Client: The target is an alkyl hydroperoxide reductase subunit C/thiol specific antioxidant domain-containing protein from Cyclobacteriaceae.

Target sequence: MKKLATASLLFLCVILTCAAQNLNELSATDAVTGSPKSLGSMVNGKGIVLVFHSLNCPFTKMYEGRLKAMKSTFQNQGFAFALVNPEVGNAEADQLPLRTFIDQTGLKMAYLIDAGQAWTKAFNITKIPEVIVLVKGENGLEIQYRGAIDNNPQAESAVSEKYLERALNQILRGETTTPGQVRAVGCNVRTY

Starting minibinder, 64 residues: DEIAKIIEAFRKYYGGIDFDQVETEDDLREWFRNNGYSDEMDEEFIEALFDIMLEYREEERRRR

In silico complex, binder last:
Amino acid sequence: MKKLATASLLFLCVILTCAAQNLNELSATDAVTGSPKSLGSMVNGKGIVLVFHSLNCPFTKMYEGRLKAMKSTFQNQGFAFALVNPEVGNAEADQLPLRTFIDQTGLKMAYLIDAGQAWTKAFNITKIPEVIVLVKGENGLEIQYRGAIDNNPQAESAVSEKYLERALNQILRGETTTPGQVRAVGCNVRTY
Amino acid sequence: DEIAKIIEAFRKYYGGIDFDQVETEDDLREWFRNNGYSDEMDEEFIEALFDIMLEYREEERRRR
């Protein structure tokens, strides 16, 4: 009888752990340093902007300049920025192109390798680029905005809705993000 | 030239797409369907790619 009760307690603990996943504990290798980083360790100010990204998706190429400008504007206002790649593994052959990309662009941010797609699945990411804006709340990290960067990937001059910038400014003013979510346009993420 | 780089990125990512054979959004949908990319056929994706193509063609026309 005690062995059955012990097995039931272990089963309950495993279920509770899986059902109550702590976003702070999500971990991935940073291609820039070669070291693992947890999501929680990267949030040392107001929040973090995660950008799901790949080197080959043309939509990420379209947004490169705008992301650099966004990081430059908001990094000193308490927002960390990190790229997350769901399409590559942890081998040196996979890491080197990502590190080279960071060096060549001067983005100066972490480039996380989501090799097992734990981050992709935790956030239910379907598009590249798709952003997740997380802030520190009373109950841990909370998503305050997700989805599109703006309403016109193909032409910055034709943008009429700067969704990510608006969300970040609203958060800085202590306001509710409106909209809190906008569907991203980009390359599909294949889950496996 | 930015448009040209974007067009080349699409050609590399969706290998073998021939933008010269695309006259309408439906031509894009048909190409993606026939080449195993049915998952990429949401409306906003097709509209964005088609708009990029139209800008590219206009710039190519002006160079000539």

How does this design sit?

Consultant: Every structure here, like every gain, loss or lack of change in binding, is a computational estimate rather than a measurement. On the binder's first helix, Ile6, Ala9 and Phe10 cover a helical target patch of Pro58, Phe59, Lys61 and Met62, with binder Tyr13 reaching the adjoining loops. Binder loop residues Asp39 and Glu40 meet target Asn188, while the third helix lies against target Phe59, Met62, Gln154 and Val185.

Client: Imagine a variant differing only by Glu40His. How would its affinity compare?

Consultant: Its predicted affinity is lower than the starting design's. Glu40 rests against target Asn188, and with histidine the binder cannot be placed reliably. An acidic side chain may suit this spot near target Arg190.

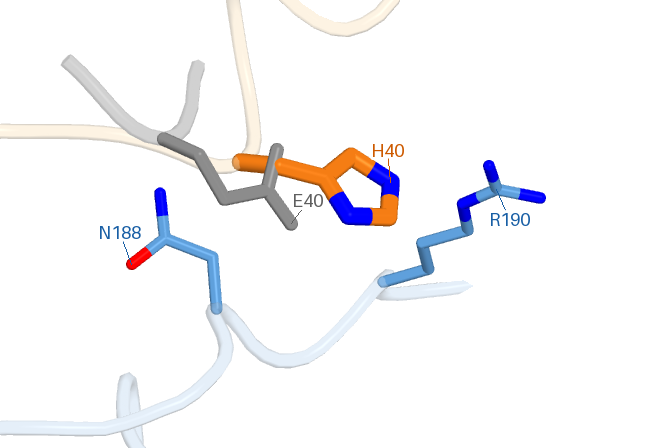
Glu40His beside target Asn188 and Arg190, with the old side chain gray, the new one orange and target residues blue. Dashes in these pictures mark polar contacts in a single prediction; the text follows the consensus of the predictions, so the two can differ.

Client: Is binding better after Gly36Gln, or not?

Consultant: Not better; it is predicted to be about the same. Neither residue keeps in contact with the target from this loop. Binder Tyr13 loses its hydrogen bond to target Glu87, apparently at little cost. Glycine stays.

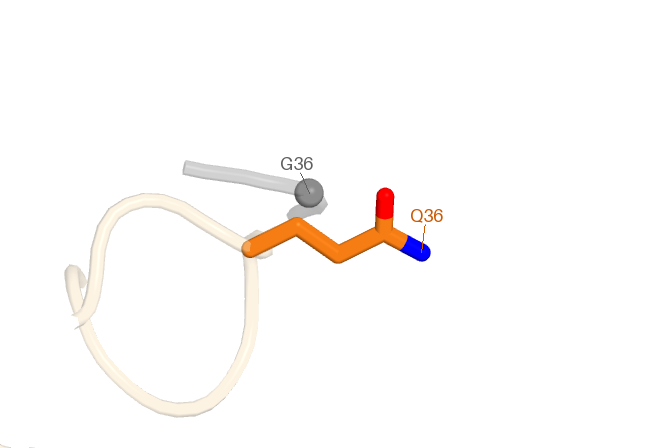
Gly36Gln, with no target residue near enough to draw.

Client: Does the Tyr13Val variant bind more tightly than the starting design?

Consultant: No; modelled binding is weaker. Tyr13 lies against target Asn56, Cys57, Pro58 and Cys187 and hydrogen-bonds to Glu87. The variant has no dependable bound arrangement, plausibly because valine is too short to span these residues and lacks a polar tip.

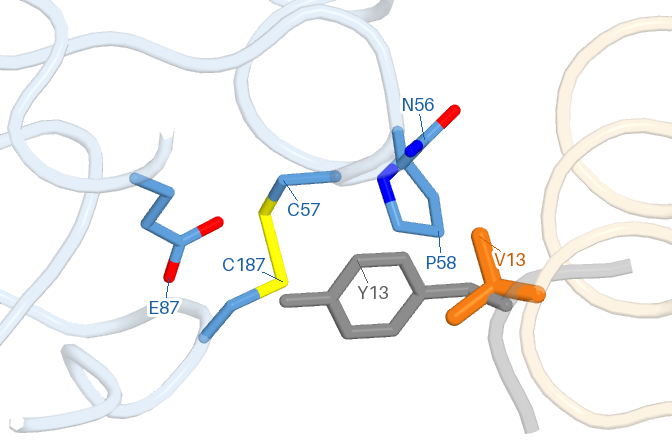
Tyr13Val with target Asn56, Cys57, Pro58, Glu87 and Cys187.

Client: Does Ile52Tyr make the binder hold the target more tightly?

Consultant: No, less tightly, by prediction. Ile52, on the third helix, fits against target Met62 and Gln154. With tyrosine the binder's placement becomes uncertain, so the ring may be too bulky there.

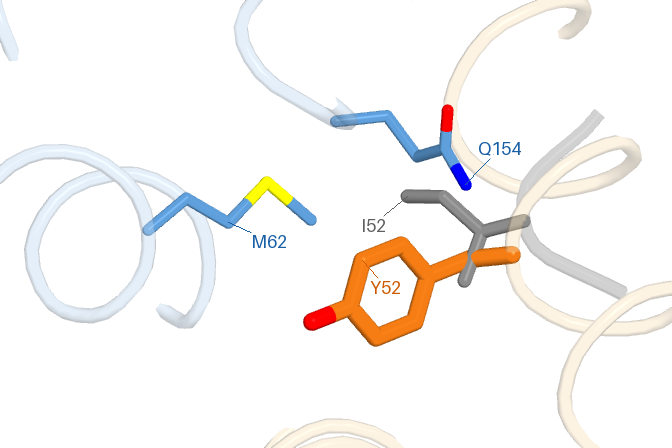
Ile52Tyr beside target Met62 and Gln154.

Client: True or false: Glu40Leu makes this a weaker binder.

Consultant: True, it is expected to be weaker. Glutamate touches target Asn188, whereas the leucine variant settles into no convincing complex. Both leucine and histidine remove the negative charge, which suggests that it matters here.

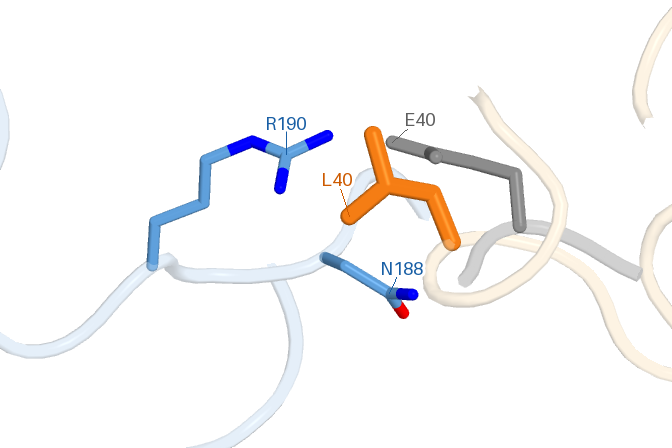
Glu40Leu, overlaid on the earlier design's pose, near target Asn188 and Arg190.

Client: How would Ile6Tyr/Tyr37Phe/Phe45Ile change the interaction?

Consultant: It is predicted to weaken it, so the starting design stands. Originally, Ile6 touches target Met62, loop residue Tyr37 grazes target Arg190, and Phe45 on the third helix meets target Phe59. The variant's contacts are too uncertain to describe. Crowding at position 6 or losing the ring at 45 could hurt, but no mutation can be blamed individually.

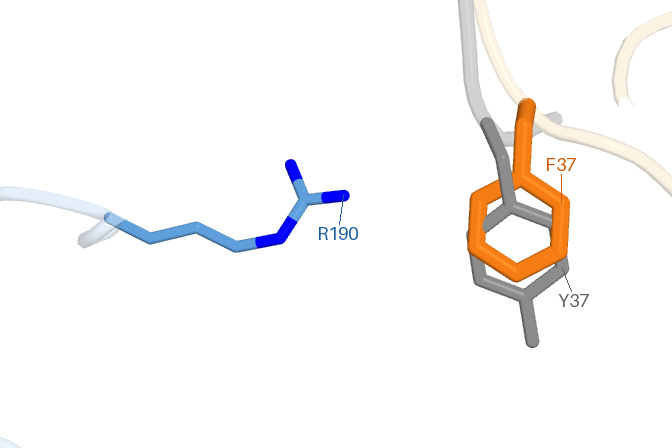
Tyr37Phe, overlaid on the earlier design's pose, near target Arg190.

Client: Suppose the only difference is Ala9Glu. How does affinity compare?

Consultant: Computed affinity is higher, making this the best design so far. Both residues contact target Pro58 and Lys61. Glutamate may complement the lysine's charge, although no salt bridge appears. Elsewhere, binder Tyr13, Asp42 and Asp51 lose polar links to target Glu87, Arg183 and Gln154, respectively, so the contacts do not explain the gain.

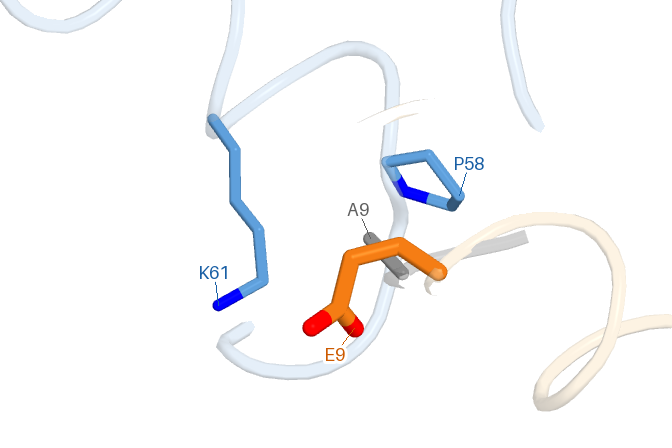
Ala9Glu beside target Pro58 and Lys61.

Client: With Glu9 carried forward, is binding better after Ile52Leu?

Consultant: No, it is predicted to be worse, so isoleucine stays. Leucine keeps the contact with target Gln154 but not Met62. The two side chains are equal in size, which points to shape: isoleucine branches closer to the backbone.

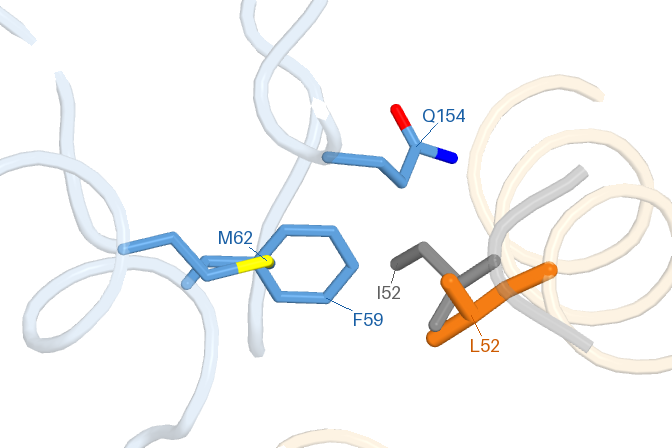
Ile52Leu with target Phe59, Met62 and Gln154.

Client: Does the Tyr13Gln variant bind more tightly than the best design so far?

Consultant: No; predicted binding is far weaker. Tyrosine's ring contacts target Asn56, Cys57, Pro58 and Cys187, while glutamine leaves the binder without a well-defined position. Polarity alone seems insufficient, and glutamine, like valine, may fill too little of this space.

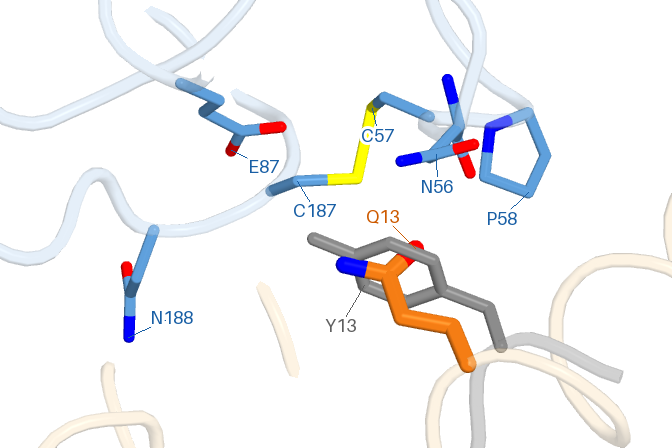
Tyr13Gln among target Asn56, Cys57, Pro58, Glu87, Cys187 and Asn188.

Client: Does the Tyr13Arg variant hold the target more tightly than the best design so far does?

Consultant: Yes, far more tightly in the predictions, and it is carried forward. Arginine keeps contact with target Cys57 and Cys187, hydrogen-bonds to the backbones of Asn56 and Asn188, and forms a salt bridge with Glu87. Its long stem probably replaces some of the ring's packing, while its positive tip suits the acid and backbone oxygens.

The binder's loop contacts shift too. Glu40 touches target Cys187 and takes over from binder Asp39 in hydrogen-bonding to target Asn188, and binder Asp42 switches its salt bridge from target Lys127 to Arg183.

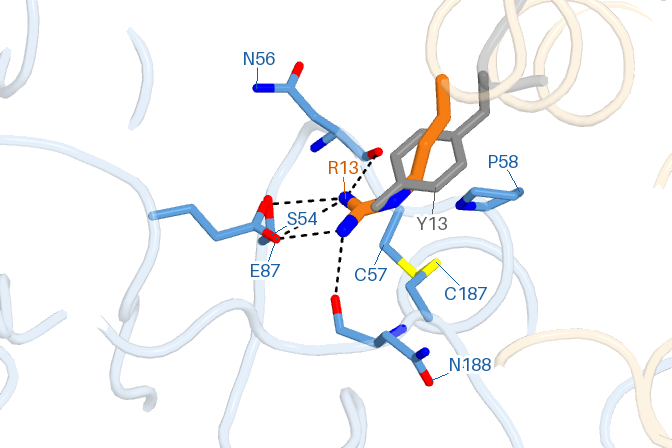
Tyr13Arg among target Ser54, Asn56, Cys57, Pro58, Glu87, Cys187 and Asn188.

Client: True or false: adding Ile52Val weakens binding.

Consultant: False, modelled binding is stronger, and valine is kept. In this comparison, both residues touch only target Gln154. Binder Leu49 gains contact with target Pro58 and Phe59, while binder Phe10 leaves target Phe59 and Met62, and binder Arg13 leaves target Cys57. A smaller residue may let the third helix settle in a way that isoleucine, leucine and tyrosine do not. Valine also misses target Met62, so that loss alone is unlikely to explain leucine's result.

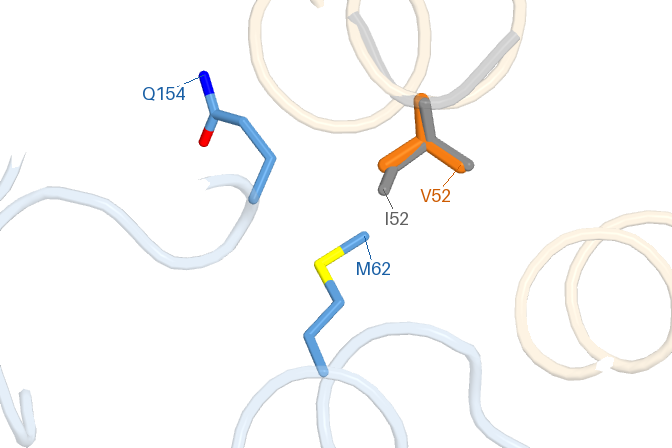
Ile52Val beside target Met62 and Gln154.

Client: How would Glu9Val/Lys12Arg/Met41Leu change the interaction?

Consultant: It is expected to strengthen it, and all three mutations enter the best design so far. Val9 retains glutamate's contacts with target Pro58 and Lys61 and adds Asn56 and Cys57. On the same helix, Lys12 has no lasting partner, but Arg12 hydrogen-bonds to target Asn56 and the backbone of Leu55. Loop position 41 has no steady contact either way.

Binder Arg13 also regains target Cys57, while binder Glu40 loses its links to target Lys127 and Cys187. Broader packing and arginine's extra hydrogen-bond donors could both help, but their contributions cannot be separated.

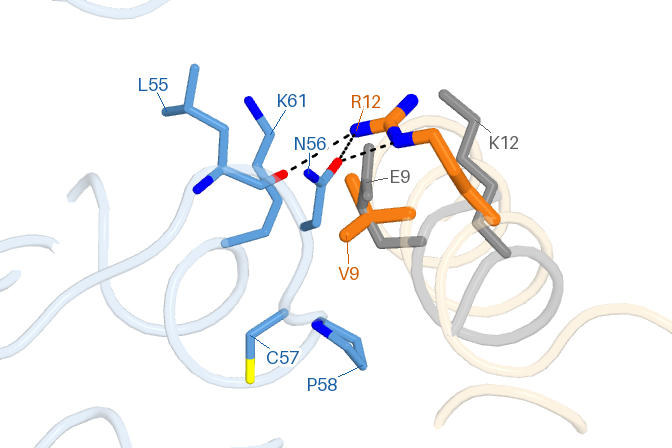
Glu9Val/Lys12Arg with target Leu55, Asn56, Cys57, Pro58 and Lys61.

Client: Picture that design with just Ile6Thr added. How would its affinity compare?

Consultant: Predicted affinity is comparable, and Ile6 stays. Isoleucine touches target Lys61 and Met62, whereas the smaller, more polar threonine keeps only Met62. A new salt bridge from binder Glu2 to target Lys61 may compensate.

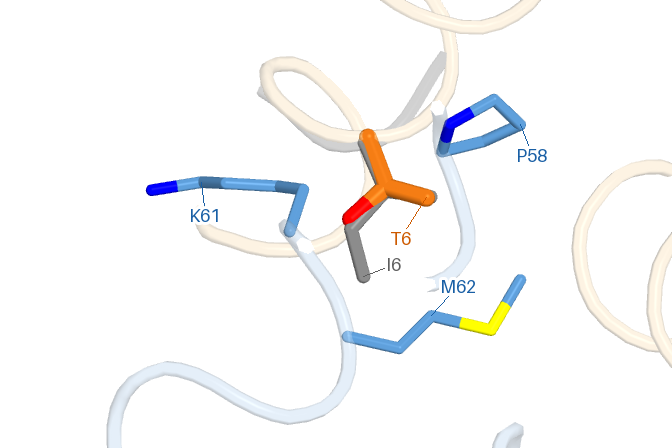
Ile6Thr with target Pro58, Lys61 and Met62.

Client: Is binding better after Ala48Tyr, or not?

Consultant: It is computed to be worse, so alanine remains. From the third helix, Ala48 meets target Phe59 and Gln154. Tyrosine keeps both, adds target Asn152, Pro153 and Val185, and hydrogen-bonds to the backbone of Asn151. Meanwhile, the hydrogen bond to target Gln154 passes from binder Asp51 to Glu55. The added contacts do not account for the decline, though the large ring might disturb how the helix sits.

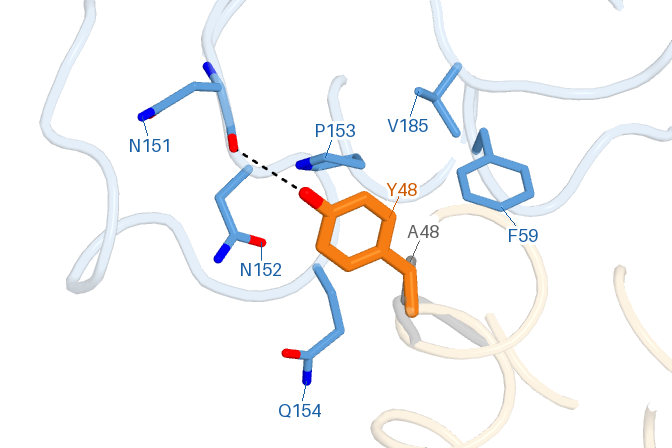
Ala48Tyr among target Phe59, Asn151, Asn152, Pro153, Gln154 and Val185.

Client: Does Phe45Leu/Leu49Phe/Asp51Asn give tighter binding than the best design so far?

Consultant: No; predicted binding is far weaker, and these mutations are dropped. Phe45 contacts target Phe59 and Gly186, but leucine reaches only Phe59. Phe49 adds target Met62 to the Pro58 and Phe59 contacts that leucine makes. Asp51 rests against target Gln154 and hydrogen-bonds to it, whereas asparagine just brushes it. Binder Tyr14 also loses target Pro58. Altered packing, the missing hydrogen bond or both could be responsible.

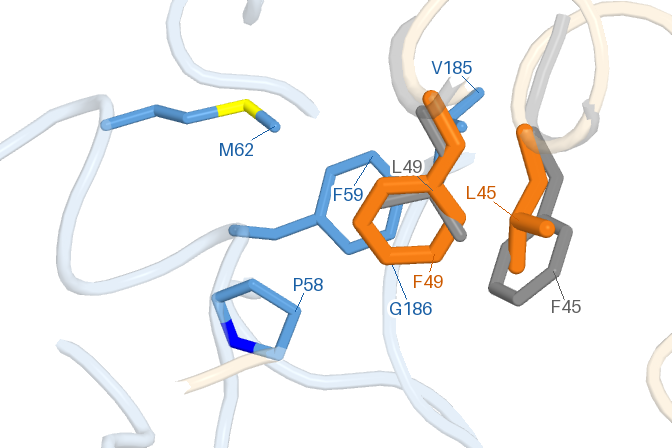
Phe45Leu/Leu49Phe with target Pro58, Phe59, Met62, Val185 and Gly186.

Client: Which design is best overall?

Consultant: The one carrying Ala9Val/Lys12Arg/Tyr13Arg/Met41Leu/Ile52Val. It is predicted to bind far better than the start, with a confidently modelled interface.

Final sequence: DEIAKIIEVFRRRYGGIDFDQVETEDDLREWFRNNGYSDELDEEFIEALFDVMLEYREEERRRR

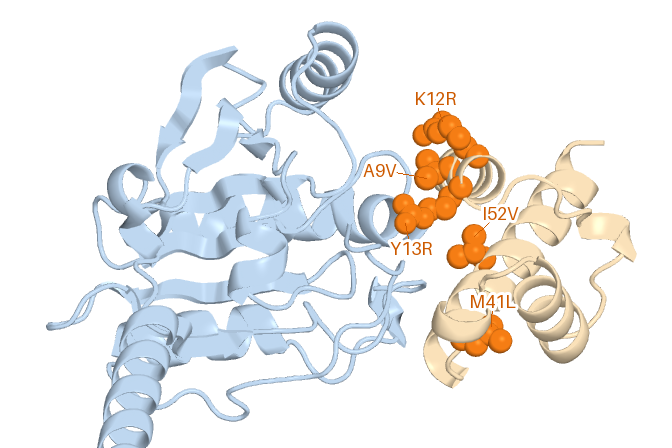
The final complex, with the target pale blue, the binder pale orange and side chains that differ from the start as orange spheres.

Client: What does this target want from a binder?

Consultant: The predictions most clearly favor arginine at binder position 13, reaching target Glu87 and the backbones of Asn56 and Asn188. Beside it, they favor a nonpolar cover for the target patch from Pro58 to Met62, supplied by binder Ile6, Val9, Phe10, Tyr14, Phe45 and Leu49, although position 6 tolerates threonine. Val9 and the hydrogen-bonding Arg12 are supported only as a set with Leu41.

Facing target Gln154, the predictions prefer small binder residues, alanine at 48 and valine at 52, and near target Asn188 they prefer the binder's acidic Glu40. Keeping binder Phe45 and Asp51 looks prudent, though that rests on combined mutations. They disfavor valine or glutamine at 13, histidine or leucine at 40, leucine or tyrosine at 52, and tyrosine at 48, even though that last ring touches more of the target.